Student: What surface of the target does the binder cover?

Tutor: A mostly helical patch, mixing nonpolar and charged side chains, on a DUF86 domain-containing protein from Euryarchaeota.

Student: Here is the target sequence: MIHTHPIRSEKIRFLLSEIDLSLSIIQDNLPVTDDYDEFINLGLLKDGLYKRLEYILQSIFDICAILNRDLKLGVPMNDDDIIGNLVKSGYLDPEMGELLKDMKGLRNILVHQYGKINDVLVFDVLKTQLNDISAISEHLNRIISTNHS

And the starting minibinder, 71 residues long: QKPRFASREEEEQYYMRDAFKRLRAIGMGLASAMEKAIEYARAIREAGDDVDFEADLDEMIARLEEEMRRR

Predicted structure:
């Protein structure tokens, strides 16, 4: 079989499917109620929800980095360059760029701040903000779909 | 009506969640709203019993909302 797509396009599709799977796993395992005590008492399942959220966020930025290279947007020096190159080139509108900066900030909080205070806010993030992640995933998928290679 | 809390920790959690939700509702970015809410919870931990945190939070939200409209 002759390759009809770059190997990195297949890697991006894999990462998008992993984001969608991880969103589904979070939605299936998150307490239905707004009961923080139920959330904090999930034990290892809570750790799994944190890891899935972190994995989603990392996967988003891995895709953006691949797009920088595959679309020849330049060599980014950092995550802000990765987002900025996509906005400057027109692949992301400014509103999506701001959403990605939010996701970068969220990832940094998850990595660097630990303890019970984060549990309360992460519970609220998981209950209310997953639609933004879905919107990012859909936007990234559209970039791939309109850029056949 | 203001809720009664069994502990200062419970009070901190309540106002931290309330601050986060309200900051998000006025359009503050996710990471910024989380950091501001955590900062507010820390201030509650250090405050005396006489502070009206609901009123203080109302004032902060109103100020930030006005600042965001001017941009």
């Amino acid at each position: 079989m002759i390759h009809t797509h770059p190997i990195r396009s297949e890697k991006i599709r894999f990462l998008l499917s992993e984001i969608d799977l991880s969103l589904s796993i979070i939605q299936d395992n998150l307490p239905v109620t707004d009961d923080y005590d139920e959330f904090i008492n999930l034990g290892l399942l809570k750790d799994g929800l944190y890891k899935r959220l972190e994995y989603i966020l990392q996967s988003i930025f891995d895709i953006c980095a691949i797009l920088n290279r595959d679309l020849k947007l330049g060599v980014p020096m950092n995550d802000d360059d990765i987002i900025g190159n996509l906005v400057k080139s027109g692949y992301l509108d400014p509103e999506m760029g701001e959403l990605l900066k939010d996701m970068k900030g969220l990832r940094n909080i998850l990595v660097h701040q630990y303890g019970k205070i984060n549990d309360v806010l992460v519970f609220d993030v998981l209950k209310t903000q997953l639609n933004d992640i879905s919107a990012i995933s859909e936007h990234l998928n559209r970039i791939i779909s309109t850029n056949h290679s | 009506q203001k809720p009664r809390f069994a502990s200062r920790e419970e009070e901190e959690q309540y106002y931290m969640r309330d601050a986060f939700k309200r900051l998000r509702a006025i359009g503050m970015g996710l990471a910024s709203a989380m950091e501001k809410a955590i900062e507010y919870a820390r201030a509650i931990r250090e405050a005396g019993d006489d502070v009206d945190f609901e009123a203080d939070l109302d004032e902060m939200i109103a100020r930030l909302e006005e600042e965001m409209r001017r941009r």

Tutor: Each step is compared with the baseline, the best design so far. All structures and binding effects here are computed estimates that only experiments could confirm. Residues belong to the binder unless I assign them to the target.

Student: If we swap in L30→F and A37→R, both in helix 2, does the binder hold on any differently?

Tutor: The starting design has no reliable placement on the target, so its residues have no assignable contacts. With this pair, it is predicted to lose hold. The variant cannot be placed either, leaving the loss unexplained.

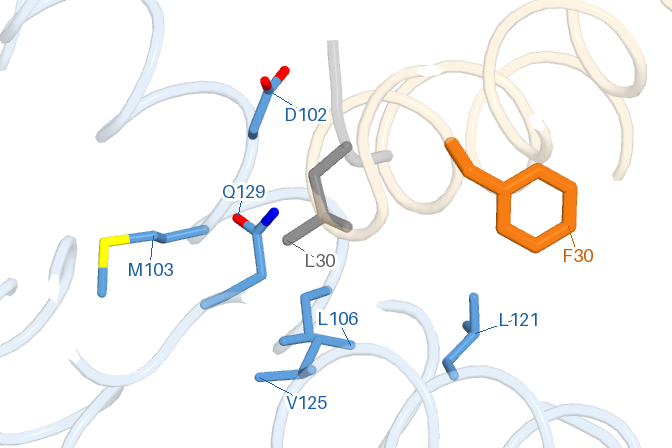
L30→F beside target D102, M103, L106, L121, V125 and Q129, with the old side chain gray, the new one orange and target residues blue. These views use one predicted model apiece and draw its polar contacts as dashes; the discussion ignores those that don't recur across predictions.

Student: How does L30→R, at that same position, alter the interaction?

Tutor: The predicted interaction is about as strong as before. R30 makes a backbone hydrogen bond to target D102, rests against target L106 and Q129, forms a salt bridge with target D124 and hydrogen bonds to target T128. Plausible contacts alone need not improve a design, and leucine stays.

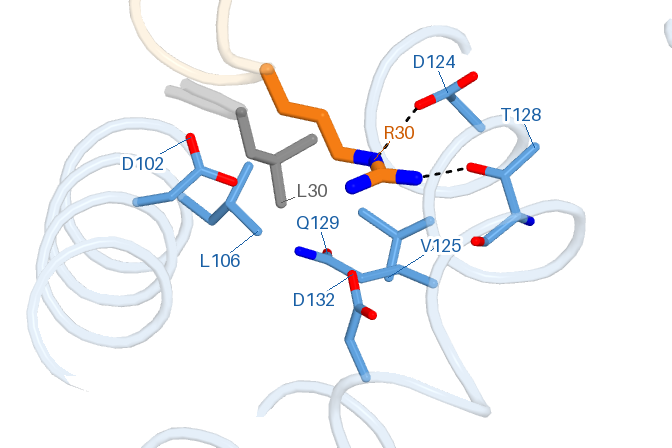
L30→R with target residues including D102, L106, D124, T128 and Q129.

Student: In what direction, if any, would R17→N in helix 1 move binding?

Tutor: Predicted binding stays put. Asparagine is shorter and uncharged, but with neither version settling on the target, this says little about the position.

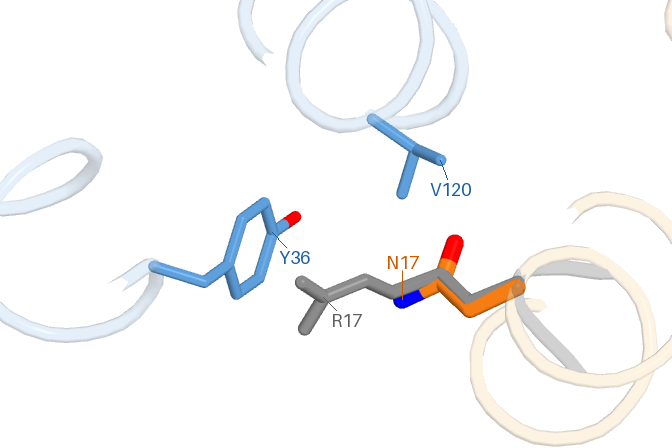
R17→N near target Y36 and V120, with the old binder overlaid on the new pose.

Student: How does E35→Q in helix 2 change affinity?

Tutor: It probably leaves it unchanged, by the computed estimate. Glutamine removes a negative charge while keeping a similar shape, and the binder's placement remains uncertain.

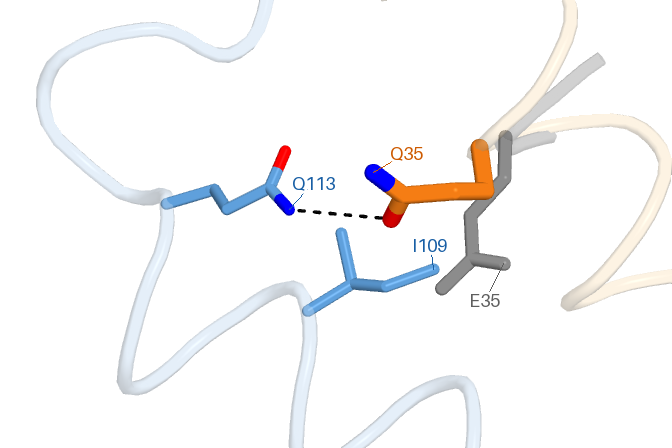
E35→Q beside target I109 and Q113.

Student: Is M16→W in helix 1, with A41→K in helix 2, better, worse or the same as the baseline?

Tutor: About the same, as predicted. W16 lies against target I117 and V120, while K41 finds no lasting partner. An aromatic ring is chemically suited to those nonpolar residues, yet the pair brings no gain and is not kept.

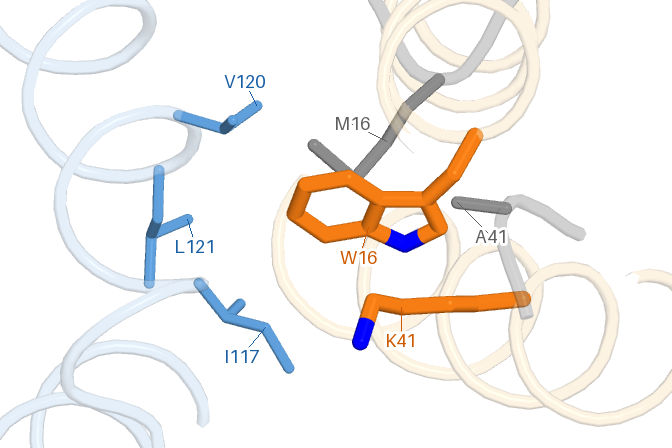
M16→W and A41→K with target I117, V120 and L121.

Student: With R24→F in helix 1 and A31→V in helix 2, does the binder hold on differently?

Tutor: Yes, its modelled hold weakens. Both substitutions add nonpolar surface, but without a dependable pose or separate variants, neither can be blamed.

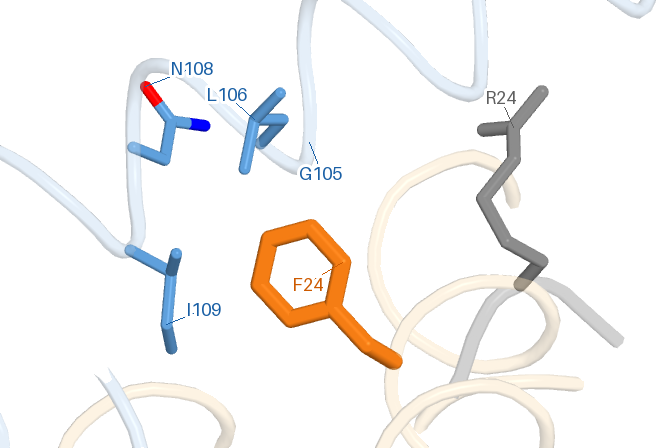
R24→F near target G105, L106, N108 and I109, with the old binder overlaid on the new pose.

Student: How do M16→R in helix 1 and G29→M in the following loop alter the interaction?

Tutor: The predicted interaction is diminished, and no trustworthy contacts emerge. Glycine permits backbone turns that other residues resist, so replacing it might strain the loop, though the new charge could also matter.

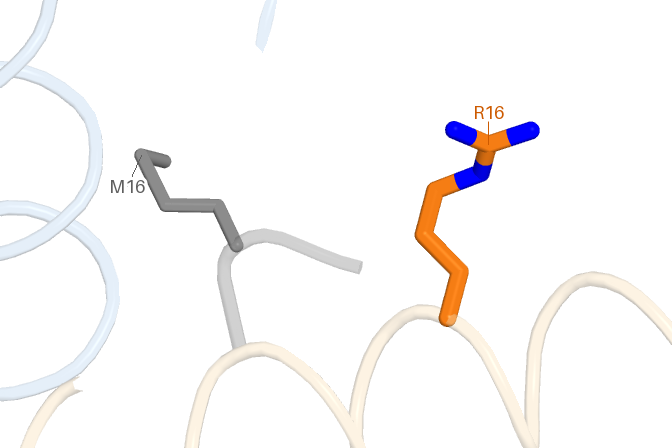
M16→R, with the old binder overlaid on the new pose and no target residue close enough to draw.

Student: Which way would K21→Y in helix 1 move binding?

Tutor: Neither way, according to the prediction. Trading a flexible positive side chain for an aromatic one still leaves the binder without a clear position on the target.

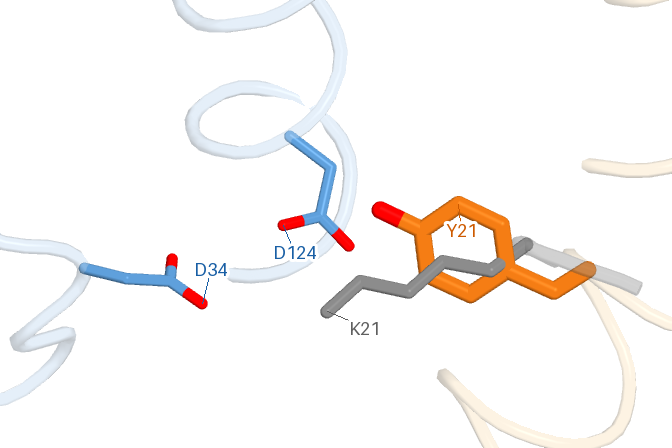
K21→Y with target D34 and D124.

Student: How do R17→W in helix 1 and G29→E in the loop change affinity?

Tutor: They are expected to lower it, and the pose stays unresolved. Both pairs that replace G29 fare worse, which hints that the loop prefers glycine, but each includes another substitution.

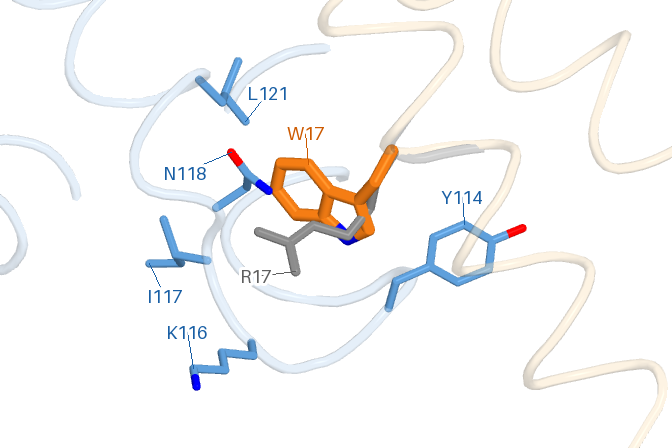
R17→W near target Y114, K116, I117, N118 and L121, with the old binder overlaid on the new pose.

Student: Is E35→D with A37→T, both in helix 2, better, worse or the same?

Tutor: Predicted binding is about the same. D35 just grazes target I109, and T37 meets target L121. These contacts may be too modest to matter, and the starting design remains the baseline.

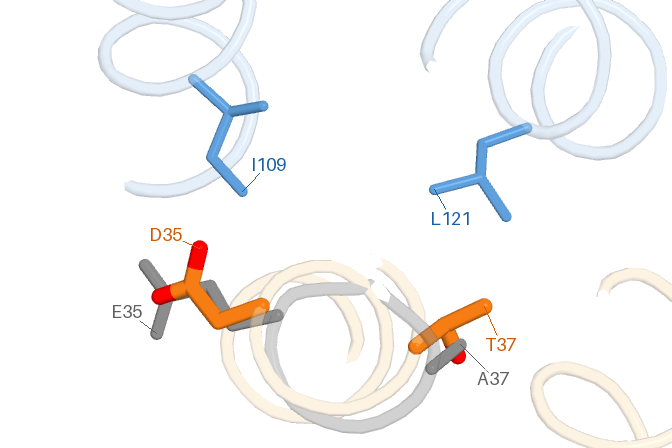
E35→D and A37→T with target I109 and L121.

Student: If we swap in Q13→V in helix 1, does the binder hold on any differently?

Tutor: Q13, like its neighbours, has no assignable partner. With valine, the binder is predicted to hold on far better. It now has a defined pose, with V13 nestled against target Y36 and V120. A compact nonpolar side chain probably suits that ring and branched hydrocarbon better than glutamine's polar amide. This substitution alone earns the credit, and it enters the baseline.

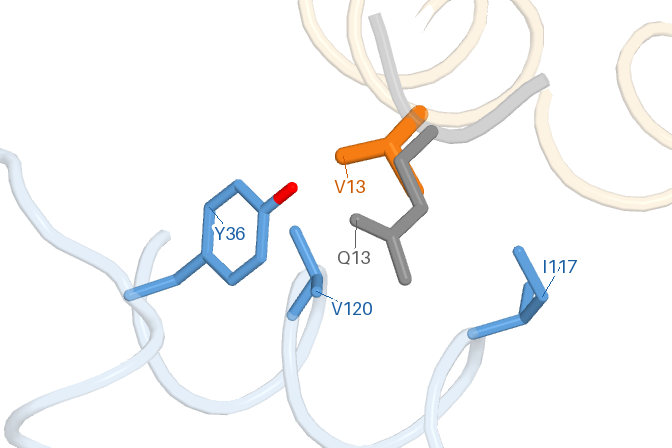
Q13→V with target Y36, I117 and V120.

Student: How do D18→E in helix 1 and E66→R in helix 3 alter the interaction?

Tutor: Neither original residue keeps contact with the target, and the computed interaction is essentially unaltered. The replacements also stay clear, which probably explains why even a charge reversal is tolerated. Neither is retained.

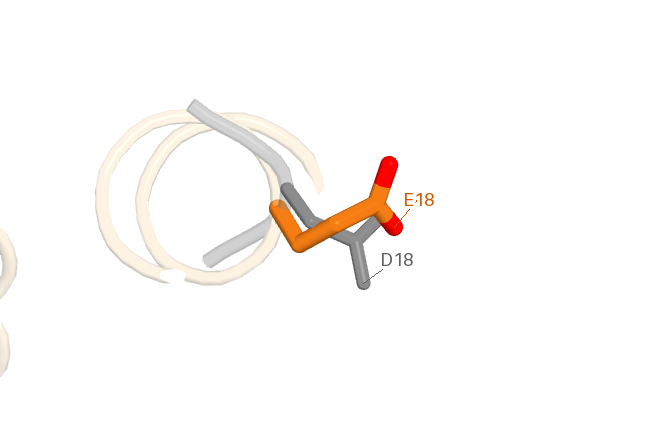
D18→E, with no target residue close enough to draw.

Student: In what direction would R42→P in helix 2 move binding?

Tutor: R42 has no consistent target partner. Predicted binding moves sharply downward. P42 has no partner either, but F20 and R24 both lose their packing against target Q129. Proline lacks the backbone hydrogen that helical bonding needs, so it likely distorts helix 2 and shifts the interface indirectly.

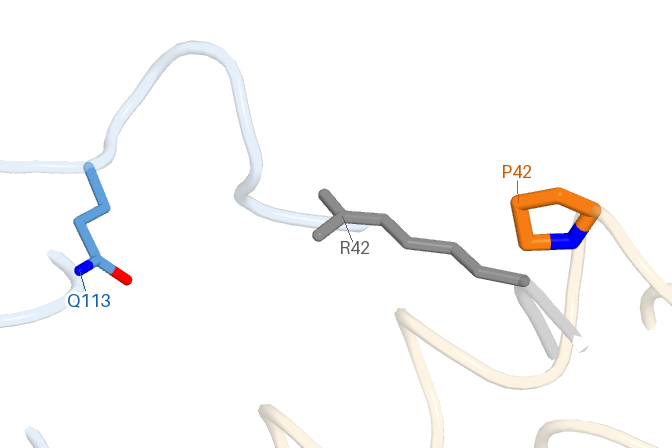
R42→P with target Q113.

Student: How do M16→A in helix 1 and A43→E in helix 2 change affinity?

Tutor: M16 lies against target I117, V120 and L121, while A43 has no steady contact. The pair raises predicted affinity and joins V13 in the baseline. A16 touches only target I117, and E43 stays off the interface. V13 and A41 now also reach target I117, although R24 loses its packing against target Q129. The smaller residue may let the helices settle around target I117, but its effect cannot be separated from that of E43.

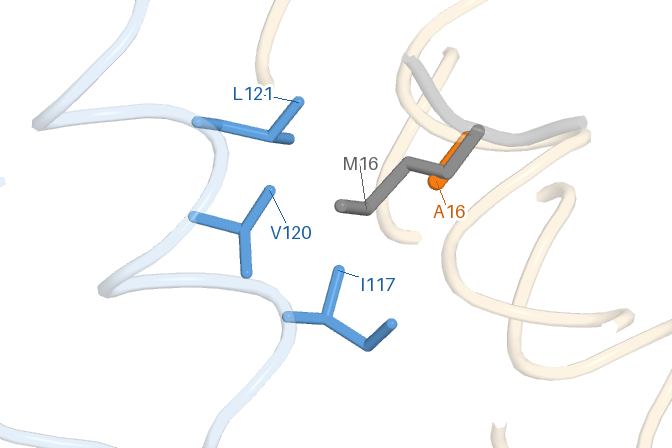
M16→A with target I117, V120 and L121.

Student: Is K21→R in helix 1 better, worse or the same as this baseline?

Tutor: K21 makes no sustained target contact, and predicted binding is about the same. Arginine preserves the charge and likewise finds no partner, so there is little reason for a difference. Lysine stays.

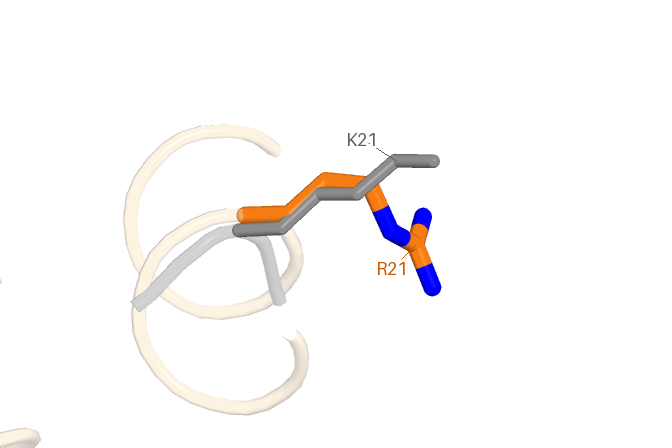
K21→R, with no target residue within drawing range.

Student: Does K2→P, in the loop at the start of the chain, change the binder's hold?

Tutor: K2 does not engage the target, and the modelled hold is much as before. P2 does not engage it either. A terminal loop presumably accommodates proline more easily than a helix does, but the baseline is unchanged.

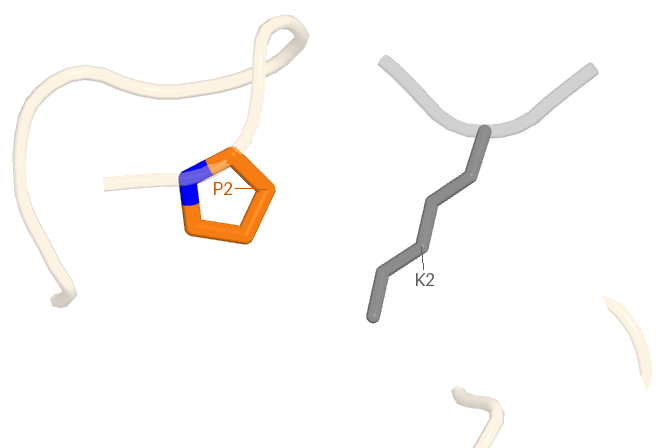
K2→P, with the old binder overlaid on the new pose and no target residue near enough to draw.

Student: How do E9→K in helix 1 and A37→P in helix 2 alter the interaction?

Tutor: E9 rests against target K116 and forms a salt bridge with it, while A37 only brushes target L121. The predicted interaction is greatly diminished. Neither replacement keeps a target contact, and A16 and A41 come away from target I117, although M34 gains target V122. Lysine puts a positive charge where a negative one was paired, and proline may bend helix 2. Either or both could be responsible.

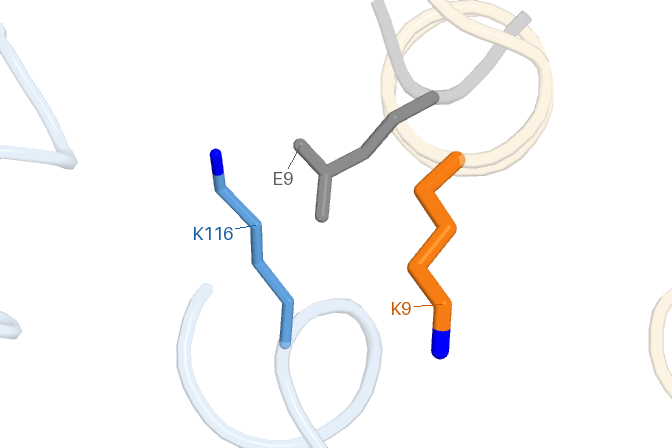
E9→K with target K116.

Student: Which way would R17→K in helix 1 and A31→V in helix 2 move binding?

Tutor: R17 lies along target Y36 and V120 and forms a salt bridge with target D124, though it sits near the like charge of target K127. A31 makes a backbone hydrogen bond to target D102 and fits against target G105. Predicted binding drops steeply. K17 retains only target V120, while V31 touches target D102 and G105 without the hydrogen bond. V13 also loses target I117, and F20 and R24 lose their contacts with target Q129. Lysine may lack arginine's reach, and valine may crowd a close approach to the target's backbone. A31→V appears in the earlier losing pair with R24→F too, but never alone.

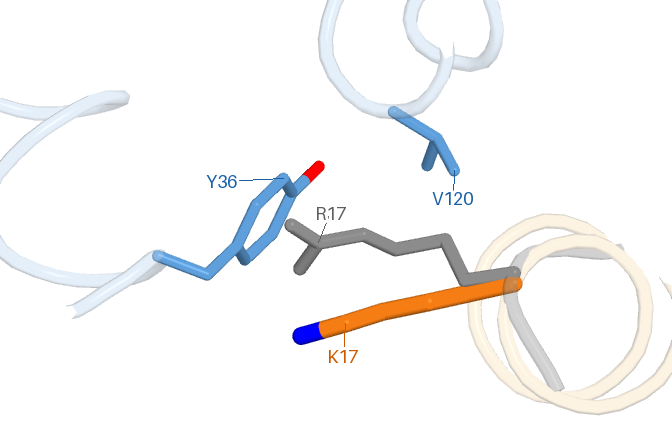
R17→K near target Y36 and V120, with the old binder overlaid on the new pose.

Student: Which design is best overall?

Tutor: The one carrying Q13→V, M16→A and A43→E. It has a confidently modelled interface and is predicted to bind far better than the start. Its sequence is: QKPRFASREEEEVYYARDAFKRLRAIGMGLASAMEKAIEYAREIREAGDDVDFEADLDEMIARLEEEMRRR

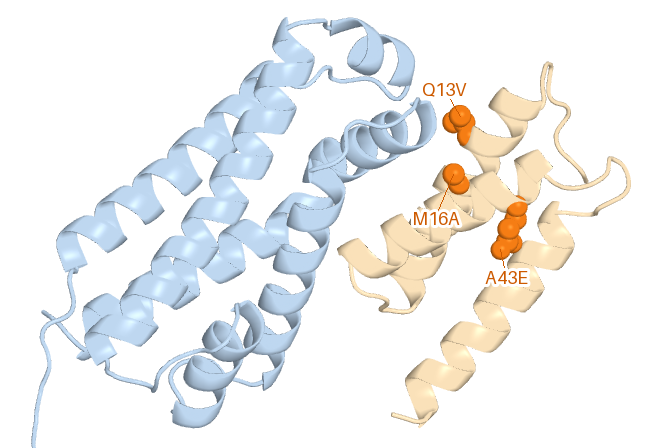
The whole final complex, with the target pale blue, the binder pale orange and side chains that differ from the start as orange spheres.

Student: What does this target want from a binder?

Tutor: The predictions favor a nonpolar face spread across two helices. The clearest preference is for a compact hydrophobic residue at position 13, where valine meets target Y36, I117 and V120. Alanines at 16 and 41 also fit against target I117. Larger side chains cover the rest: F20 on target L121, D124, V125 and Q129, L30 on target V125 and Q129, M34 on target L106, I109, L121 and V125, and I38 on target L121. The case for F20, M34 and I38 rests on modelled contacts alone.

Around that face, the favored design pairs opposite charges: E9 with target K116, R17 with target D124, and R24 with target D132. Positions 30 and 31 make backbone hydrogen bonds to target D102, probably helped by a small side chain at 31.

The predictions argue against proline within helix 2, even away from the interface. More tentatively, because these substitutions come in pairs, they disfavor replacing G29, enlarging A31, or giving up the salt bridges at 9 and 17.